Shaping a minibinder against a Micrococcales F420-dependent oxidoreductase

The surface this binder covers is a patch of strand and loop carrying leucine, proline and valine side chains, with several arginines and a lysine around it. It belongs to a TIGR03618 family F420-dependent PPOX class oxidoreductase from Micrococcales. None of these binders has been made or tested, so all structures and binding effects are predictions.

Target sequence: MALHPGRGSRAGGRRGRGDPPVGPPYARAVHVLTAPQLAFVTERHLATLTTPRADGTPHVVPVAFTWDAAAGVARTTTGPATVKAANARRGDGRGGPARAALCQVDGRRWLTLEGTVTVTDDPGELDEALRRYAERYRPPRAGVERVVLRLAVDRVMSSRDLR

Starting binder, 70 residues: SEAERFARELLSDLRFLLAFARHKRRHGLTAGFDVSEFFDPADFNKLSPADRAEAEAYYAQIKANGGTDS

Structure prediction before any mutation:
């Protein structure tokens, strides 16, 4: 019998299931990509990053990004004074991180990573981000000041052929 | 082949960036990216002559449409 999401399924207070307010009894594997999805984000493609402006409207720009399966995060690097960095640094206006999304499209194939975004200039984080970037795209240009935008992914969507 | 995949992926990214930059320019907006962060033009020398000409044209057009400002 299909579980009614309302009343009868609320046995425990298990937190961290990924989806908004309903905490299902199973952990949502939002940071586990299917093999076709993983292959797609390993191929060399650019994506769009959507971050919220102060007034809540979307800011959408192209980025390079890399996927860290063990951590469940997507990373992009950018200049510290960019709009996308400011949007991420501002957060949700309530002391928590903003929501953001990455969308990669190649013809009929597409994949979207959604989650919360934070900004760091930690040298270890930056070094890891640039190593992954070099593997996927190109050697990073020298002499460029960068911060890391870390998207902690809690939802994955894609075209059917990647599922 | 590796070479064919490299060319296909590189040209696909350049076409995407050009379309994005043209759209932003038409609407009076900054592009919000710097094409040189994504590509080293020296890598276009690895392409066939036809693909290289196409890549160089896209790259130049991206810059002309403001794809030099993150």
């Amino acid at each position: 019998m299909a579980l009614h999401p309302g009343r009868g399924s609320r046995a425990g207070g298990r937190r961290g299931r990924g989806d908004p307010p309903v905490g299902p009894p199973y952990a949502r594997a939002v940071h586990v990509l299917t093999a076709p999805q993983l292959a797609f984000v390993t191929e060399r493609h650019l994506a769009t990053l959507t971050t919220p402006r102060a007034d809540g409207t979307p800011h959408v720009v192209p980025v390079a990004f890399t996927w860290d399966a063990a951590a469940g995060v997507a990373r992009t690097t950018t200049g510290p004074a960019t709009v996308k960095a400011a949007n991420a640094r501002r957060g949700d206006g309530r002391g928590g991180p903003a929501r953001a999304a990455l969308c990669q499209v190649d013809g009929r194939r597409w994949l979207t990573l959604e989650g919360t975004v934070t900004v760091t200039d930690d040298p270890g984080e930056l070094d890891e981000a640039l190593r992954r970037y070099a593997e996927r795209y190109r050697p990073p240009r020298a002499g460029v000041e960068r911060v890391v935008l870390r998207l902690a992914v809690d939802r994955v969507m894609s075209s059917r052929d990647l599922r | 082949s590796e070479a064919e995949r490299f060319a296909r992926e590189l040209l696909s990214d350049l076409r995407f960036l050009l379309a994005f930059a043209r759209h932003k320019r038409r609407h009076g907006l900054t592009a919000g990216f710097d094409v040189s962060e994504f590509f080293d033009p020296a890598d276009f020398n690895k392409l066939s002559p036809a693909d290289r000409a196409e890549a160089e044209a896209y790259y130049a057009q991206i810059k002309a449409n403001g794809g030099t400002d993150s």

At the start, binder F16, L17 and F20 on the first helix, with F33 and F38 in the following loop, cover the area around target L46 and P62. Binder D13, D34 and E37 pair with target arginines. Each round makes substitutions in the parent, the best binder so far, and they carry forward only if they improve on it.

Round 1 changes E to Q at position 37 and F to Y at position 38. E37 pairs with target R141 and R146, while F38 lies against target L46, P62, V63 and A64. With both in place, the binder is predicted to fall far short of the parent. No reliable binding arrangement emerges, so either the lost charge or the added hydroxyl could be responsible.

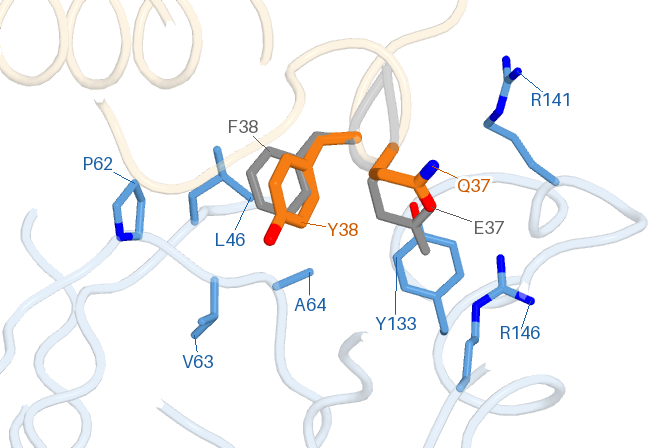
Positions 37 (E to Q) and 38 (F to Y) near target L46, P62 and R141, with old side chains gray, new ones orange and target residues blue. In every panel, a dashed line is a polar contact in that particular model; the text follows the consensus of the predictions, so the two can differ.

Round 2 changes T to D at position 30 and G to S at position 32, both in the loop. T30 has no lasting contact, and G32 grazes target V61 and K84. A quick pass suggests the pair helps predicted binding, and it becomes the parent. Neither new residue grips the target, but the binder shifts: its E9 pairs with target R44 and its F20 reaches target T48 and V60, while its D34 releases target R141. The benefit may come from this repositioning.

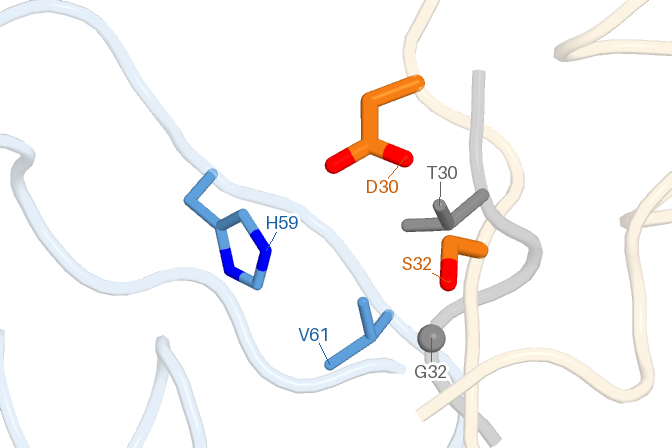
Positions 30 (T to D) and 32 (G to S), with target H59 and V61.

Round 3 changes K to Q at position 24 and S to Y at position 36. K24 hydrogen-bonds to the backbone of target V60, and the S36 backbone to target R141. Set against the parent, this variant is a weaker predicted binder. Q24 only brushes V60 and Y36 rests on R141, so losing those hydrogen bonds may be the cost.

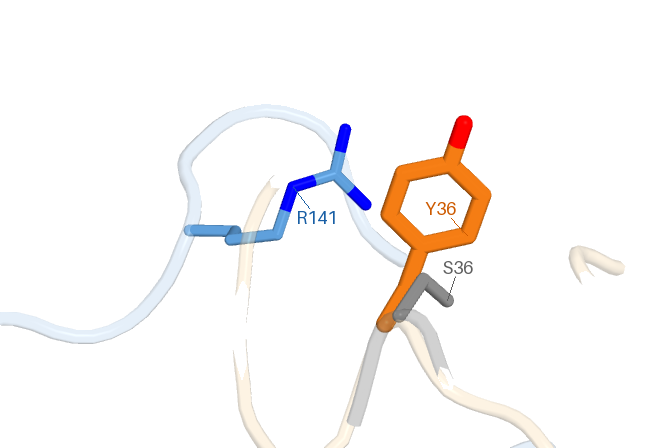
S to Y at position 36, beside target R141.

Round 4 changes R to K at position 5 and K to L at position 63, helix sites with no persistent target contact. With these in place, the binder is expected to outbind the parent, and both carry forward. The new side chains also stay off the target. The binder's loop backbone gains hydrogen bonds to target Y133 while its F20 loses some packing, so contacts offer no clear explanation.

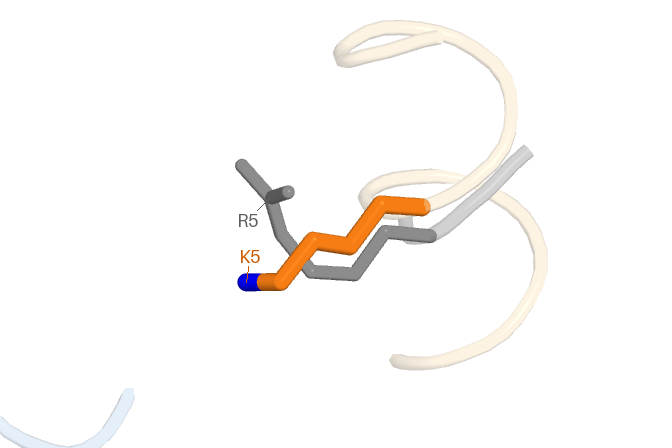
R to K at position 5, with no target residue close enough to draw.

Round 5 changes F to V at position 39 and Y to H at position 59. F39 skims target Y133, R138 and R141, while Y59, on the third helix, has no steady target partner. On a quick pass, the pair badly hurts predicted binding. V39 just reaches R138, and binder salt bridges to target R44 and R138 disappear. Perhaps one or both aromatics support the binder's own fold.

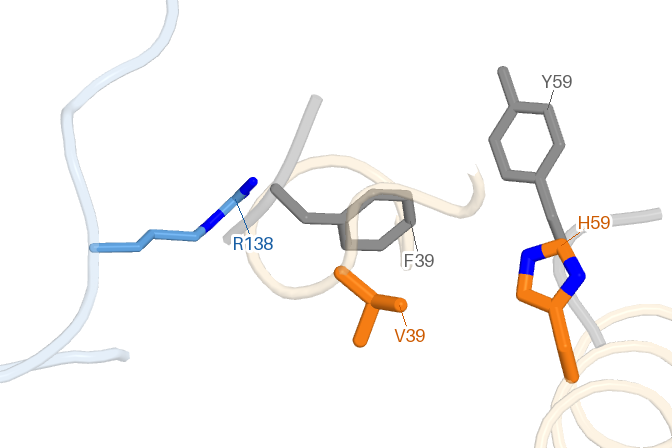
Positions 39 (F to V) and 59 (Y to H), with target R138.

Round 6 changes E to L at position 37 and P to E at position 41. In this parent, E37 hydrogen-bonds to target T78 and pairs with target K84, while P41 grazes target R141. The variant is modelled as a far weaker binder than the parent. It cannot be placed reliably, plausibly because leucine can make neither polar interaction.

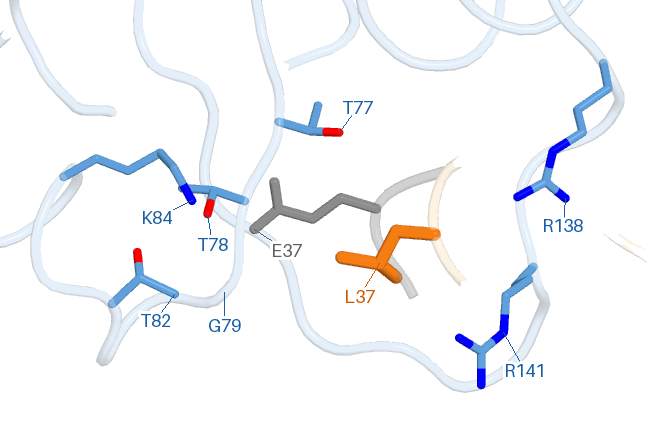
E to L at position 37, near target T78 and K84.

Round 7 changes F to I at position 16 and E to Y at position 37, replacing residues that contact target L46 and target T78 and K84, respectively. With both in place, the binder is predicted to underperform the parent severely. I16 loses its contact and Y37 makes only glancing ones, so both probably contribute.

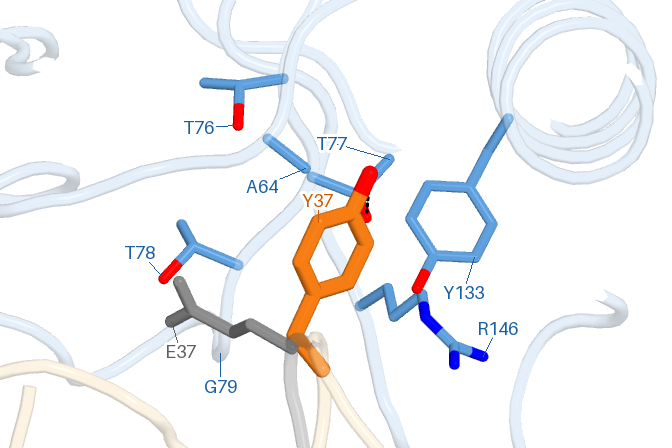
E to Y at position 37, among target T77, T78, Y133 and R146.

Round 8 changes A to I at position 31 and E to K at position 37. A31 brushes target H59, V60 and V61, and E37 holds target T78 and K84. The quick read is a large loss of predicted binding. I31 remains peripheral, K37 bonds to the backbone of target T77, and the binder shifts. A positive charge likely suits the neighborhood of K84 poorly.

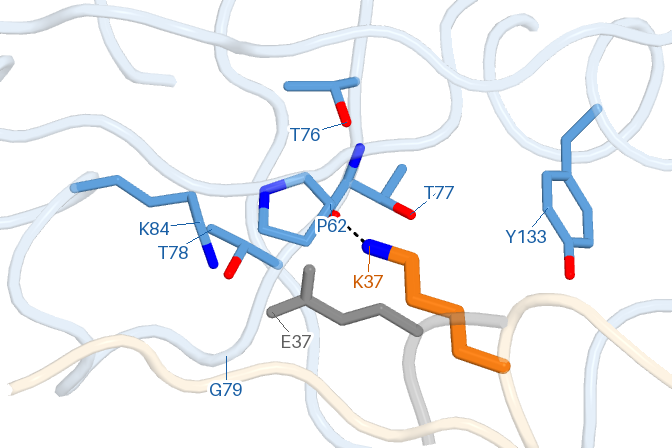
E to K at position 37, near target T77, T78 and K84.

Round 9 changes F to M at position 16 and D to W at position 40. The old residues lean on target L46 and R141, respectively. Against the parent, this variant is a much weaker predicted binder. With no dependable arrangement to inspect, the lost ring and the bulky tryptophan are both suspects.

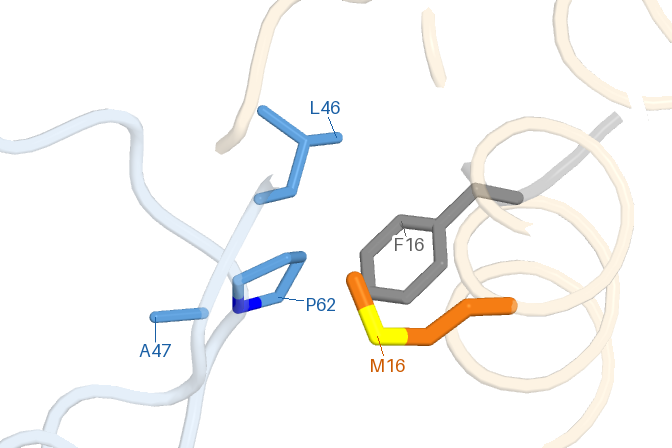
F to M at position 16, with target L46, A47 and P62.

Round 10 changes F to N at position 20 and D to Y at position 30. F20 covers target V61 and P62, and the D30 backbone bonds to target R53 and H59. With these substitutions, the binder is expected to underperform the parent. N20 keeps only P62 and Y30 disengages. A small polar amide probably covers this greasy patch poorly.

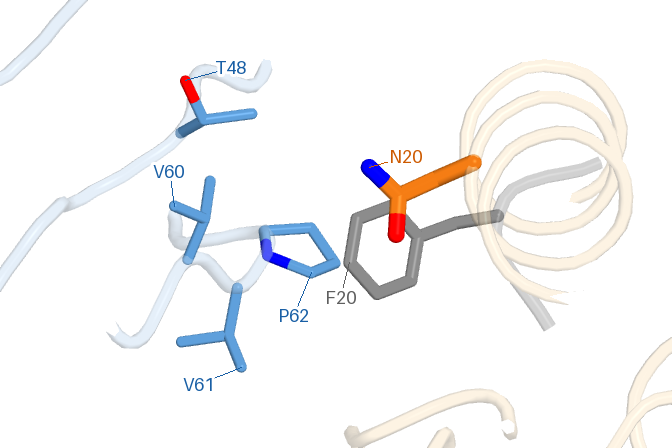
F to N at position 20, facing target T48, V60, V61 and P62.

Round 11 changes P to V at position 41 and D to S at position 69. P41 grazes target R141, and D69 forms a salt bridge with it. A quick pass points to greatly reduced predicted binding. No trustworthy complex results. The lost charge may matter, though the substitutions are not separated here.

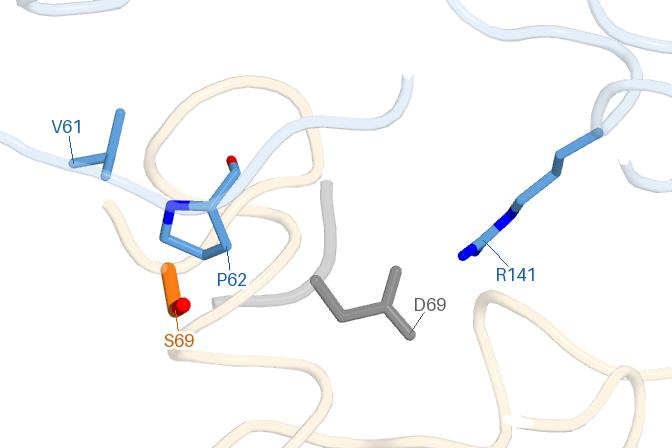
D to S at position 69, overlaid on the parent's pose, with target V61, P62 and R141.

Round 12 changes D to S at position 30 and V to D at position 35. The D30 backbone holds target R53 and H59, and V35 brushes target R141. The variant is computed to bind more weakly than the parent. S30 lets go, and D35 pairs with R141 as binder D69 loses it, so the new salt bridge may be merely an exchange.

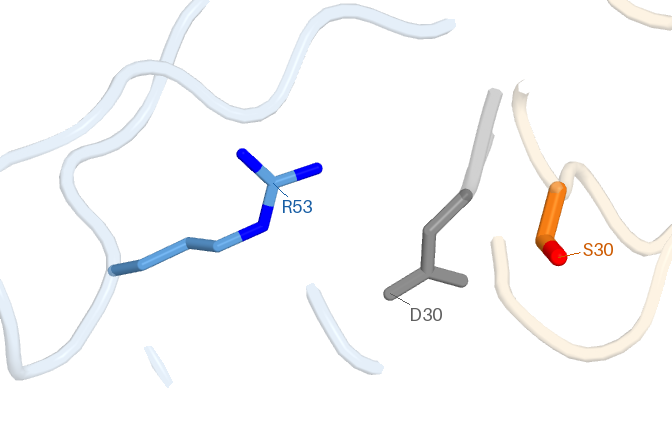
D to S at position 30, beside target R53.

Round 13 changes K to M at position 24 and P to V at position 41. K24 now has no steady partner, and P41, on the second helix, skims target R141. With both in place, the binder is predicted to outbind the parent and replaces it. M24 brushes target V60, V41 makes no lasting contact, and binder F20 regains target T48 and V60. Methionine may suit this nonpolar edge better than lysine. Valine at 41 is tolerated here, which casts suspicion on losing D69 in round 11.

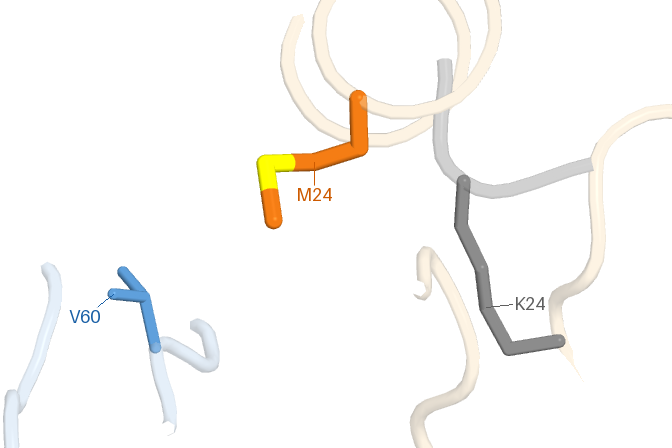
K to M at position 24, beside target V60.

Round 14 changes E to S at position 37 and F to V at position 38. E37 engages target T78 and K84, and F38 sits on target L46, P62 and V63. At a glance, predicted binding suffers heavily. S37 loses the polar links and V38 loses P62, suggesting both are too short.

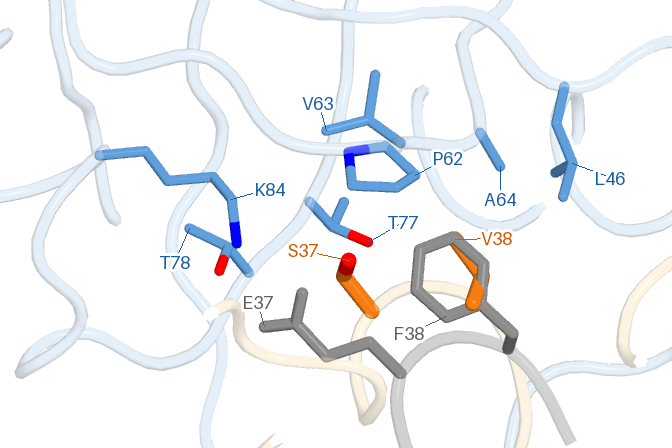
Positions 37 (E to S) and 38 (F to V), with target L46, P62, T78 and K84.

Round 15 changes F to D at position 20 and S to T at position 36. F20 spans target T48, V60, V61 and P62, and the S36 backbone bonds to target R141. Set against the parent, the variant is a far weaker predicted binder. T36 adds contact with R141, but D20 retains only P62, so lost hydrophobic coverage is the likelier cause.

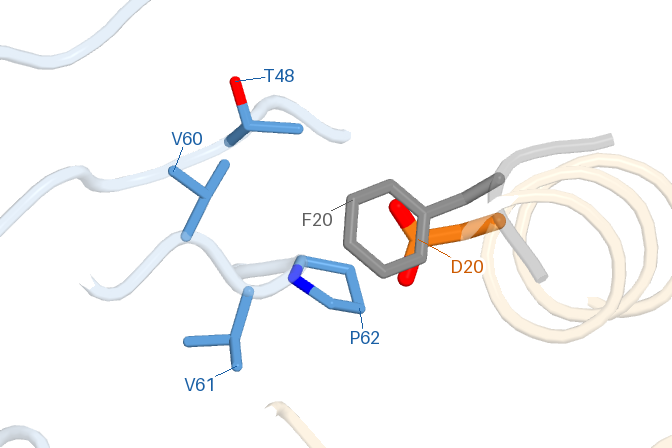
F to D at position 20, facing target T48, V60, V61 and P62.

Round 16 changes D to I at position 30 and D to S at position 40. D30 now just grazes target R53, while D40 pairs with target R141. With these in place, the binder is expected to trail the parent by a wide margin. I30 has no steady contact and S40 scarcely reaches R141. Removing acids beside arginines probably costs electrostatic attraction.

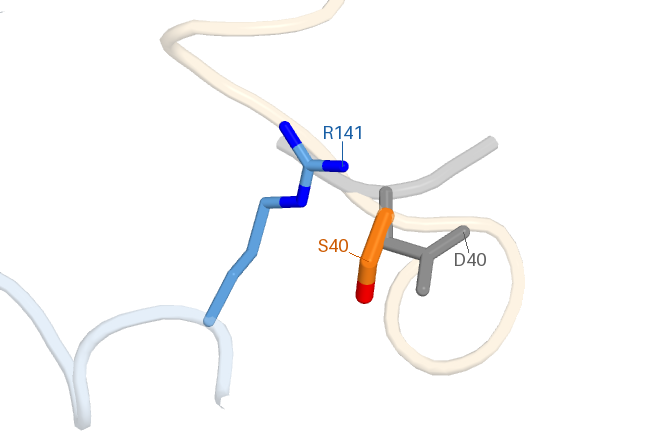
D to S at position 40, beside target R141.

Round 17 changes F to R at position 20 and F to D at position 39. F20 covers the patch around target V61, and F39 skims target R138 and R141. A quick pass shows a steep drop in predicted binding. No convincing placement remains, and charges replacing these rings could disturb either the interface or the fold.

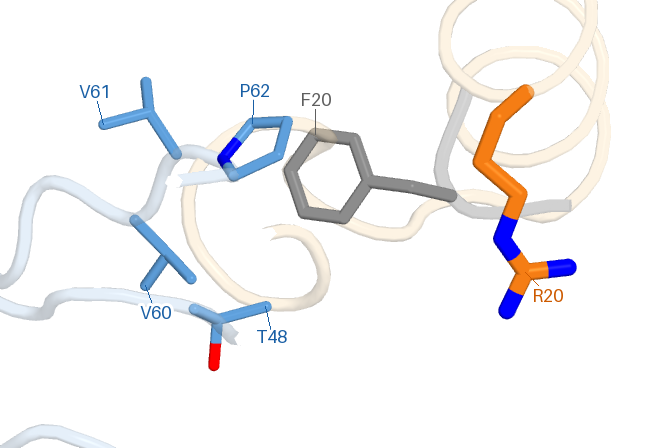
F to R at position 20, overlaid on the parent's pose, with target T48, V60, V61 and P62.

Round 18 changes L to D at position 10 and E to Y at position 37. L10, on the first helix, brushes target R138, and E37 holds target T78 and K84. This variant is modelled as much weaker than the parent. Its placement is uncertain, but the result fits every earlier variant lacking E37.

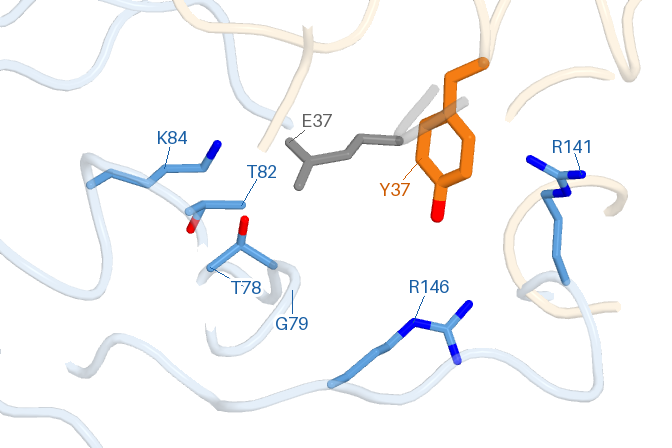
E to Y at position 37, overlaid on the parent's pose, near target T78 and K84.

Round 19 changes L to E at position 10 and D to Q at position 40. L10 lightly meets target R138, and D40 pairs with target R141. With both in place, the binder is predicted to fall well below the parent. E10 gains salt bridges to target R44 and R138, while Q40 touches R141 without a charge pair. Losing that pair, or a leucine that may support the fold, apparently outweighs the gain.

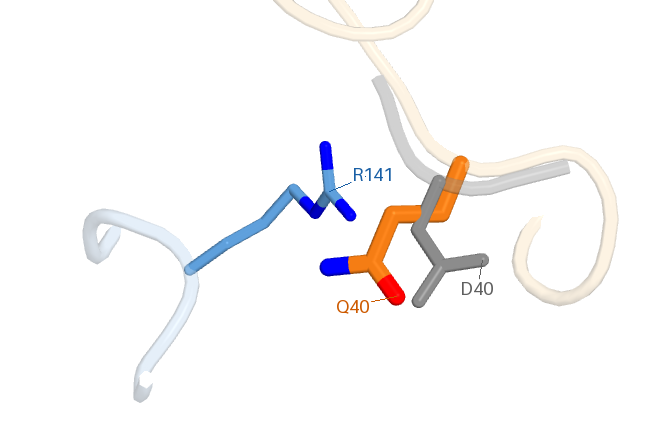
D to Q at position 40, beside target R141.

The best design comes from round 13 and is predicted to bind far better than the start, with a confidently modelled interface. It carries the new residues K5, M24, D30, S32, V41 and L63.

Final sequence: SEAEKFARELLSDLRFLLAFARHMRRHGLDASFDVSEFFDVADFNKLSPADRAEAEAYYAQILANGGTDS

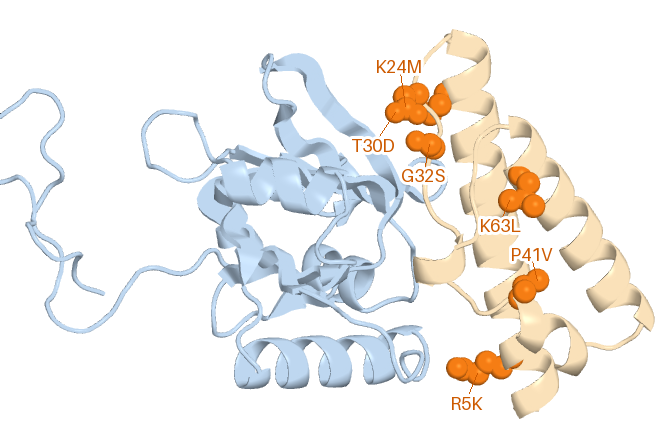
The final complex, with the target pale blue, the binder pale orange and side chains that differ from the start as orange spheres.

The predictions favor a hydrophobic center bordered by acids. Binder F16, L17, F20, F33 and F38 supply large nonpolar side chains around target L46 and P62. On the binder's helix, E9 pairs with target R44, and D13 with target R44 and R138. In its loop, E37 reaches target T78 and K84, while D40 and the S36 backbone hold target R141.

Because substitutions come in pairs, individual credit remains an inference. Still, the predicted gains all come from sites at or beyond the interface's edge. The predictions argue against shrinking or charging the central phenylalanines, replacing E37 or D40, or assuming that lightly contacting binder residues such as L10 and F39 are free to trade for more acids.